# Side-chain replacements in a minibinder against a DUF4168 protein

Target, a DUF4168 domain-containing protein from Flavobacteriaceae, possibly one domain of it: MKKIVLAVLFMLTATVTFGQNKWQQKKIDYFVEAAAKEFKLDKKQTNKLLKVRATYFLEYMEIVKKAKSGAITPEEKKSQINAHNQKFNANLKAITGTDNVQPFLVRMRDELKNVK

Starting binder, a 93-residue minibinder: SLLRILIRIVQILQIIVKITITILKIIEAELMRRLKKAEKRSGPGKYTDEQDDLEDAIDLVDGGISVLEAVFEQLQKNEKFLKRLLKEEEANS

The site is long and mostly helical. It runs from the target's nonpolar N-terminal stretch, past Trp23 and Lys27, to a surface bearing Tyr60, Met61 and Val64 and the charged residues Lys77, Arg109, Asp110 and Lys113. The binder meets it with two helices and their connecting loop.

All structures and changes in binding described here are computed predictions, not measurements. Each variant makes its replacements in the best binder so far, called the parent sequence.

## 1. D59M

Q: In what direction, if any, would D59M move binding to the target?

A: Sharply upward, the prediction says. Asp59, on the binder's second helix, lies against target Trp23 and Met61 and pairs with target Lys27. Methionine gives up that salt bridge but extends the packing to target Phe57 and Tyr60, while binder Asp62 takes over the lysine and hydrogen-bonds to the tryptophan. A flexible, nonpolar side chain probably suits this aromatic patch better than a charge does. D59M is carried forward.

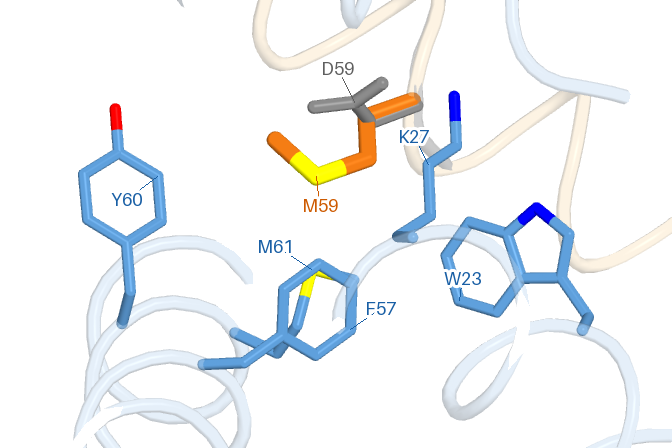
D59M, with the old side chain in gray, the new one in orange, and target Trp23, Lys27, Phe57, Tyr60 and Met61 in blue. The close-ups each come from a single predicted structure, whose polar contacts are dashed; only those that persist from model to model count as bonds in the text.

## 2. E39Y

Q: Would you expect E39Y to help this binder engage the target?

A: No, it is expected to hinder engagement. Glu39, on the binder's first helix, forms a salt bridge with target Lys113, whereas tyrosine only grazes target Asp110 and Lys113. Binder Glu55 also loses its hold on that lysine. The ring seems to offer little in return for the lost charge pairs, and Glu39 stays.

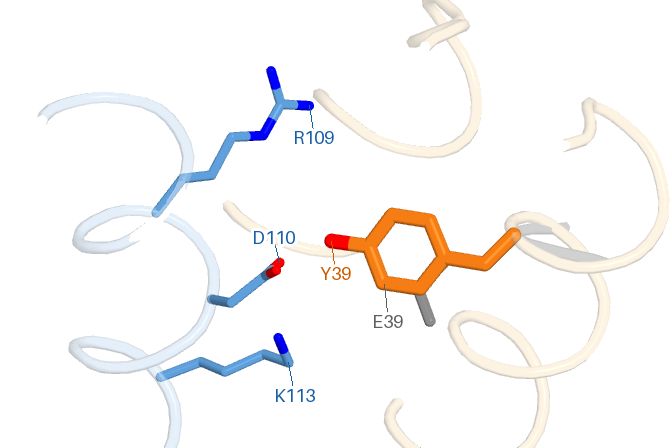
E39Y beside target Arg109, Asp110 and Lys113.

## 3. L35Y

Q: How does L35Y change affinity for the target?

A: It leaves predicted affinity about the same. Leucine and tyrosine both rest against target Lys113 from the binder's first helix, so the larger ring finds no new partner. Binder Glu39 loses its salt bridge to that lysine without an evident net cost. The parent sequence is unchanged.

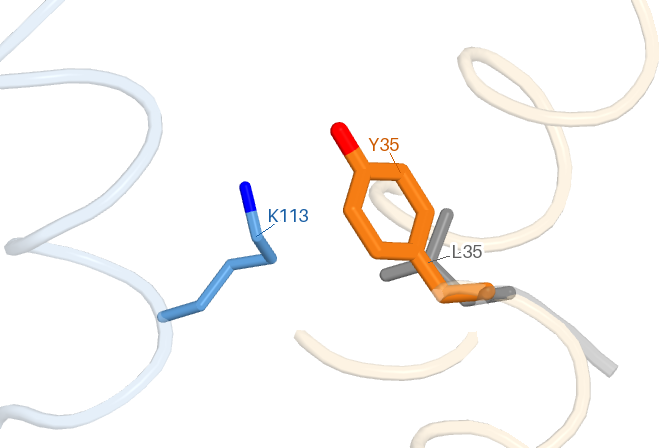
L35Y beside target Lys113.

## 4. V71H

Q: Is V71H an upgrade over the parent sequence for binding?

A: No, it is a predicted downgrade. Val71, on the binder's second helix, lightly brushes target Leu12, Thr15 and Val16. Histidine packs against the two nonpolar residues and hydrogen-bonds to the threonine, but binder Asp62 loses its links to target Trp23 and Lys27. Those losses, or the cost of a polar ring in greasy surroundings, may outweigh the gains. Val71 stays.

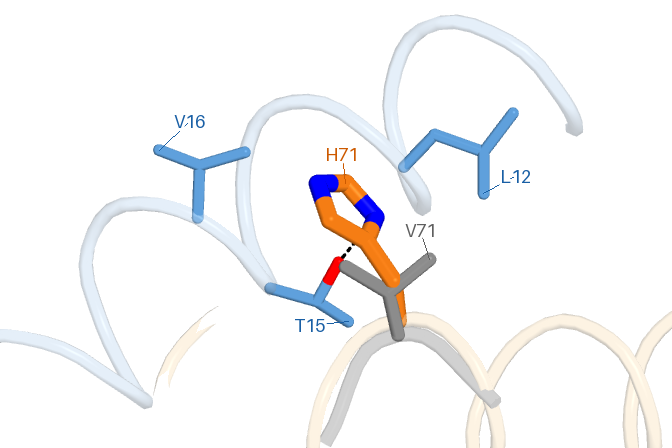
V71H with target Leu12, Thr15 and Val16.

## 5. V71T

Q: Is the V71T variant an improvement over the parent sequence for binding the target?

A: No, it is modelled as a step backward. Threonine has nearly the shape of valine and keeps the same faint contact with target Leu12, Thr15 and Val16. Trading a methyl for a hydroxyl points to polarity as the problem, although binder Leu60 also slips away from target Lys68. The replacement is dropped.

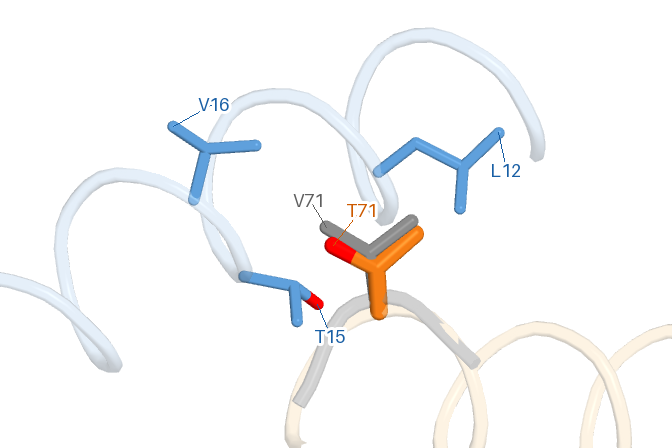
V71T with target Leu12, Thr15 and Val16.

## 6. L2D

Q: Does the L2D replacement tend to improve or spoil binding to the target?

A: It improves predicted binding. At the start of the binder's first helix, leucine and aspartate both lie against target Met1, so the contacts do not explain the gain. An acid here might favor the helix's N-terminal end, but that is conjecture. L2D joins the parent sequence.

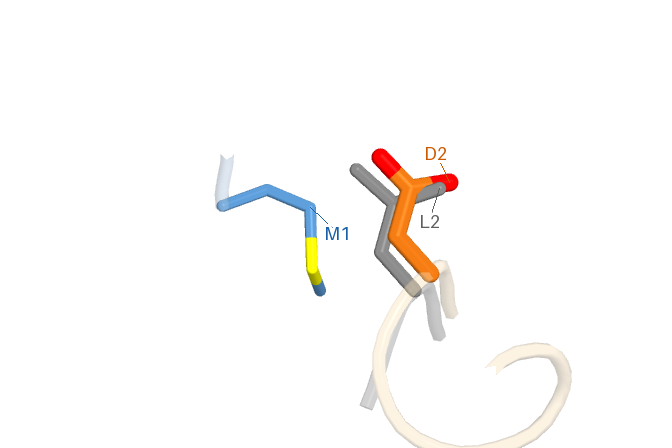
L2D next to target Met1.

## 7. V71S

Q: In what direction, if any, would V71S move binding to the target?

A: Downward, as computed. The smaller serine loses valine's glancing contact with target Leu12 and remains only just within reach of target Thr15 and Val16. As with threonine, a hydroxyl seems a poor substitute for hydrocarbon beside this mostly nonpolar surface. The binder keeps Val71.

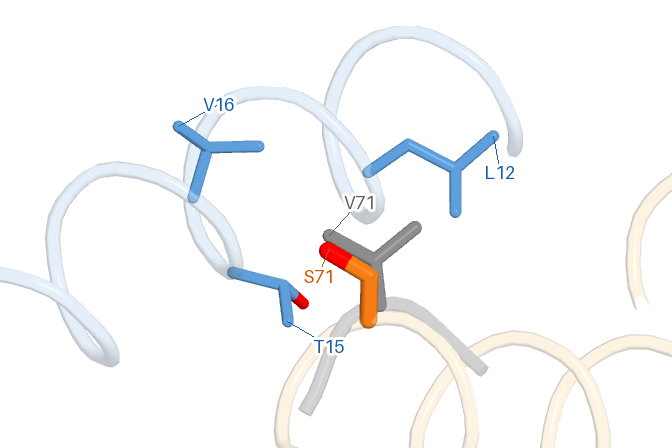
V71S with target Leu12, Thr15 and Val16.

## 8. D62S

Q: Would you expect D62S to help this binder engage the target?

A: No, it is predicted to hinder engagement. Asp62, on the binder's second helix, hydrogen-bonds to target Trp23 and forms a salt bridge with target Lys27. Serine does neither and merely skims the tryptophan, while binder Met59 loses contact with target Tyr60. Both the reach and the charge of the carboxylate probably matter. Asp62 is retained.

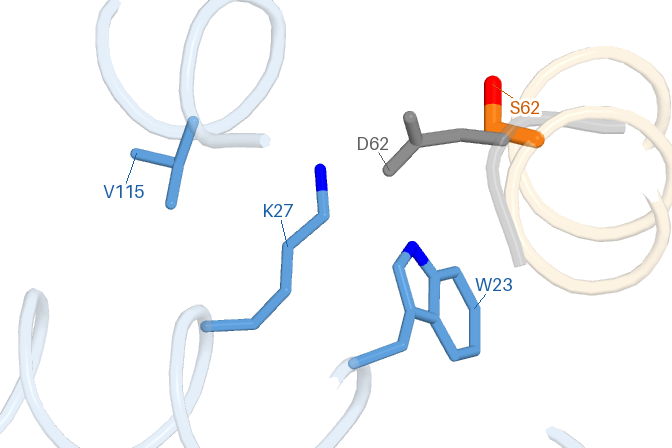
D62S near target Trp23, Lys27 and Val115.

## 9. E39K

Q: How does E39K change affinity for the target?

A: It raises predicted affinity. Reversing the charge switches the salt bridge from target Lys113 to target Asp110. The new lysine sits close to the like charge of target Lys113, which now also contacts binder Met32. Together with the tyrosine variant, this suggests that the position benefits from a charge pair, and that the new pairing is worth some repulsion. E39K is carried forward.

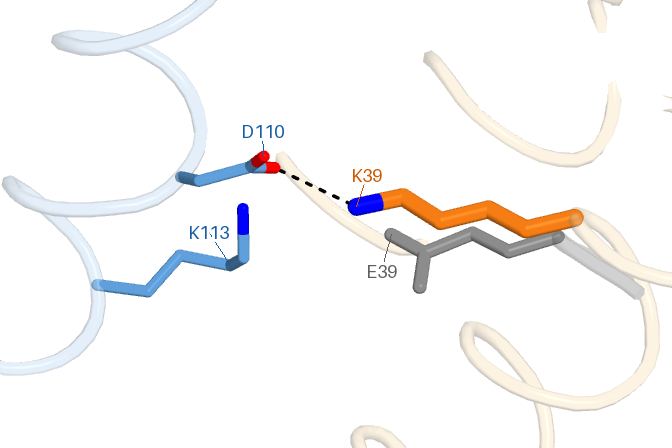
E39K beside target Asp110 and Lys113.

## 10. D56V

Q: Is D56V an upgrade over the parent sequence for binding?

A: No, it is a computed downgrade. Asp56, on the binder's second helix, hydrogen-bonds to target Tyr60, pairs with target Lys77, and nestles against target Tyr60 and Val64. Valine preserves only the contact with target Val64. Losing both polar interactions is the likely cost, and Asp56 stays.

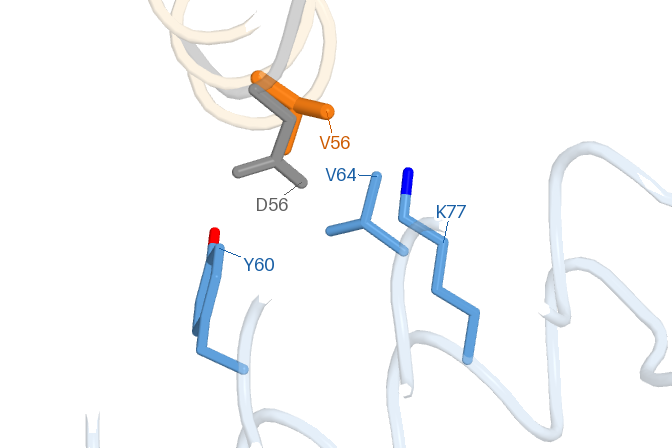
D56V with target Tyr60, Val64 and Lys77.

## 11. D56Y

Q: Is the D56Y variant an improvement over the parent sequence for binding the target?

A: No, the prediction is a large step backward. Like valine, tyrosine keeps only target Val64 among aspartate's partners. In addition, binder Asp53 loses its salt bridge to target Lys77, and binder Leu60 parts from target Val64. The bulky ring may unsettle its neighbors, which would account for the steeper fall. The variant is set aside.

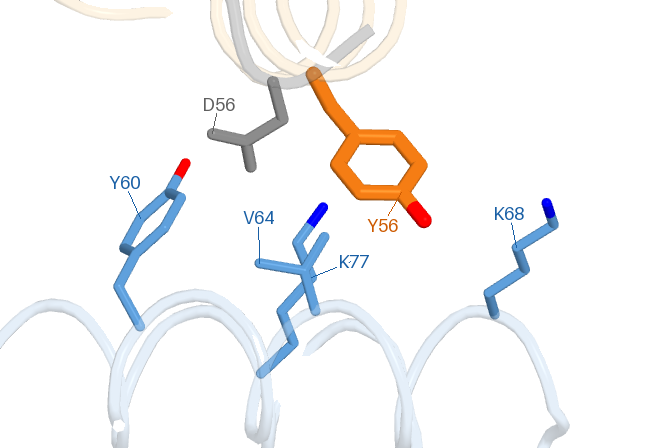
D56Y with target Tyr60, Val64, Lys68 and Lys77.

## 12. L85I

Q: Does the L85I replacement tend to improve or spoil binding to the target?

A: It seems to do neither in the prediction. Near the end of the binder's second helix, leucine and isoleucine each meet target Ile4. This contact appears indifferent to where the nonpolar side chain branches. The parent sequence keeps Leu85.

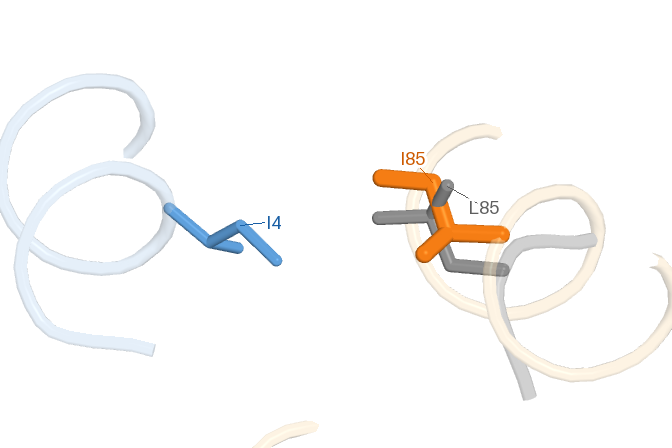
L85I next to target Ile4.

## 13. L6F and L35Y

Q: In what direction, if any, would L6F and L35Y together move binding to the target?

A: In neither direction; predicted binding stays about level. On the binder's first helix, Phe6 turns leucine's marginal contacts with target Met1, Ile4 and Val5 into packing and also reaches target Val8. Binder Tyr35 keeps leucine's contact with target Lys113 and adds hydrogen bonds to it and to target Asp110. The richer contacts do not explain the flat outcome, and neither replacement is kept.

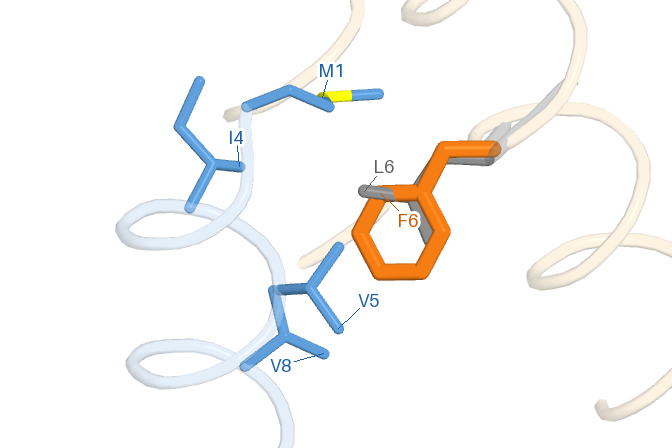
L6F with target Met1, Ile4, Val5 and Val8.

## 14. E55D

Q: Would you expect E55D to help this binder engage the target?

A: Yes, it is expected to help. On the binder's second helix, both acids form salt bridges with target Arg109 and Lys113, but the packing shifts from the arginine to the lysine. The shorter aspartate may sacrifice less freedom of movement to make the same pairs, though the contacts alone give no clear reason. E55D enters the parent sequence.

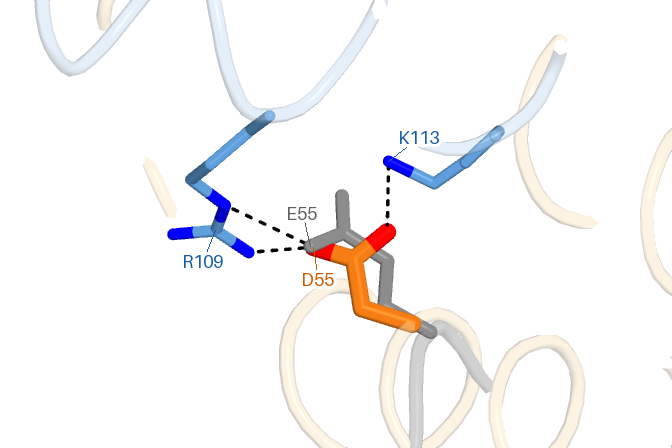
E55D beside target Arg109 and Lys113.

## 15. S66D

Q: How does S66D change affinity for the target?

A: Modelled affinity is essentially unchanged. Like serine, aspartate leans on target Trp23 from the binder's second helix, and it adds a salt bridge to target Lys26. Elsewhere, binder Asp55 loses its packing against target Lys113. The new pair may only just repay the cost of drawing charges away from water. Ser66 stays.

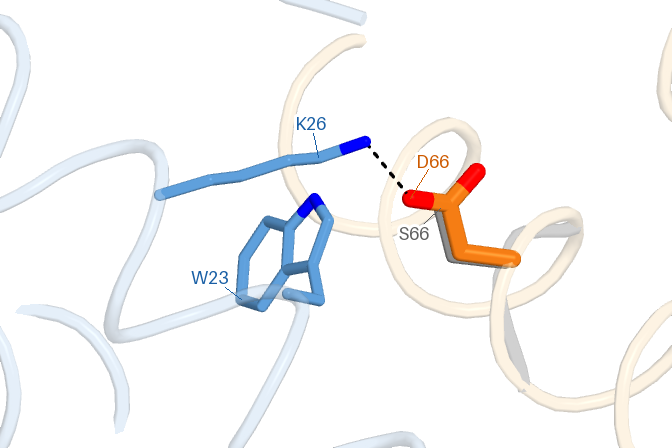
S66D near target Trp23 and Lys26.

## 16. V71D

Q: Is V71D an upgrade over the parent sequence for binding?

A: No, it is predicted to be a severe downgrade. Aspartate sits as loosely against target Leu12, Thr15 and Val16 as valine does, and finds no positive partner. An unpaired charge beside a greasy surface probably costs more than a neutral polar group, consistent with the milder losses for histidine, threonine and serine. Val71 is retained.

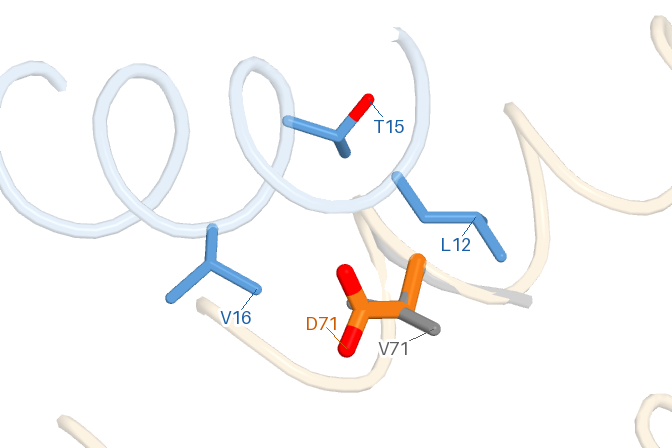
V71D with target Leu12, Thr15 and Val16.

## 17. L35E

Q: Is the L35E variant an improvement over the parent sequence for binding the target?

A: No, its computed binding is on par. Glutamate exchanges leucine's packing against target Lys113 for a salt bridge to the same residue. Lysine offers both a hydrocarbon stem and a charged tip, and engaging either appears to serve equally well from here. The binder keeps Leu35.

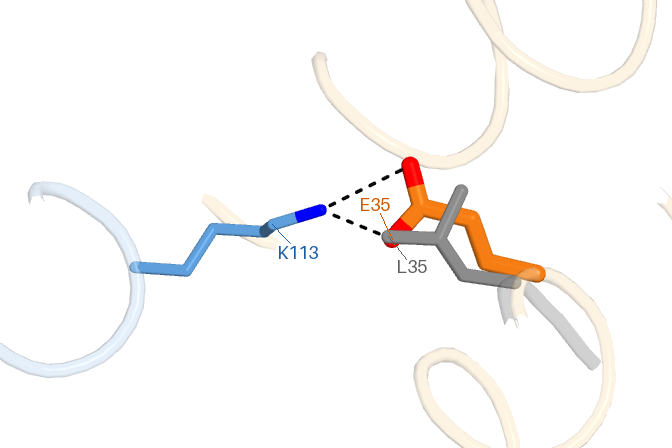
L35E beside target Lys113.

## 18. D53R

Q: Does the D53R replacement tend to improve or spoil binding to the target?

A: It weakens predicted binding. Asp53, on the binder's second helix, pairs with target Lys77, whereas arginine finds no lasting partner. Nearby, binder Asp52 loses its salt bridge to target Arg109, and binder Asp56 its packing against target Tyr60. A positive charge is probably unwelcome on this basic part of the target. Asp53 stays.

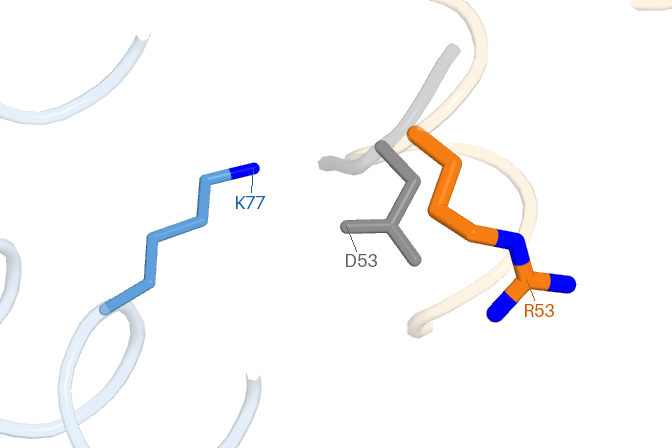
D53R near target Lys77.

## 19. D52E and A70L

Q: In what direction, if any, would D52E and A70L together move binding to the target?

A: Upward, according to the prediction. Both lie on the binder's second helix. Glu52 gives up aspartate's salt bridge to target Arg109 and only brushes target Tyr60 and Ile81; binder Asp55 loses that arginine too. Where Ala70 scarcely reaches target Thr15 and Gly19, Leu70 settles against target Phe18. Added nonpolar packing could outweigh the lost pairs, but neither replacement is tested alone, so neither can take the credit. Both are kept.

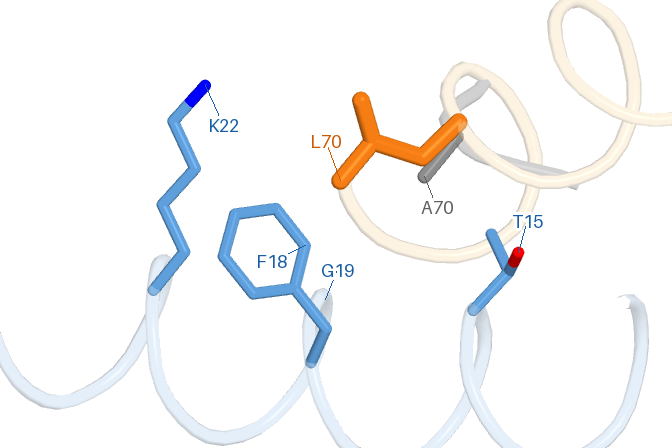
A70L with target Thr15, Phe18, Gly19 and Lys22.

## The best design overall

The top-ranked variant carries L2D, E39K, D52E, E55D, D59M and A70L. Its predicted binding is far better than that of the starting binder, and its interface is modelled with confidence.

Final sequence: SDLRILIRIVQILQIIVKITITILKIIEAELMRRLKKAKKRSGPGKYTDEQEDLDDAIMLVDGGISVLELVFEQLQKNEKFLKRLLKEEEANS

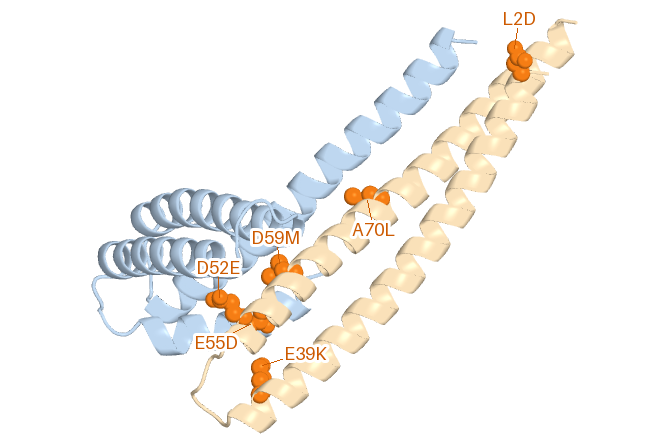
The whole final complex, with the target in pale blue, the binder in pale orange, and side chains that differ from the start as orange spheres.

## What this target wants from a binder

The predictions favor nonpolar side chains where the target is nonpolar. Methionine at binder position 59, beside target Trp23 and Met61, gives the largest gain. Valine is preferred at binder position 71 over every polar alternative tried, despite its light contacts. Binder Leu70, facing target Phe18, is supported only in combination with Glu52.

They also favor short acids facing the target's lysines: binder Asp53 and Asp56 at target Lys77, Asp55 at target Lys113, and Asp62 at target Lys27. Binder Asp56 and Asp62 also hydrogen-bond to target Tyr60 and Trp23, respectively. Lysine is preferred at binder position 39, opposite target Asp110, and aspartate at position 2, for less clear reasons.

Binder positions 6, 35, 66 and 85 tolerate the replacements tried without a predicted gain, even when contacts are added. The predictions argue against tyrosine at binder position 39, arginine at 53 and removing the acid at 56 or 62, and most strongly against a bulky ring at 56 or an unpaired acid at 71.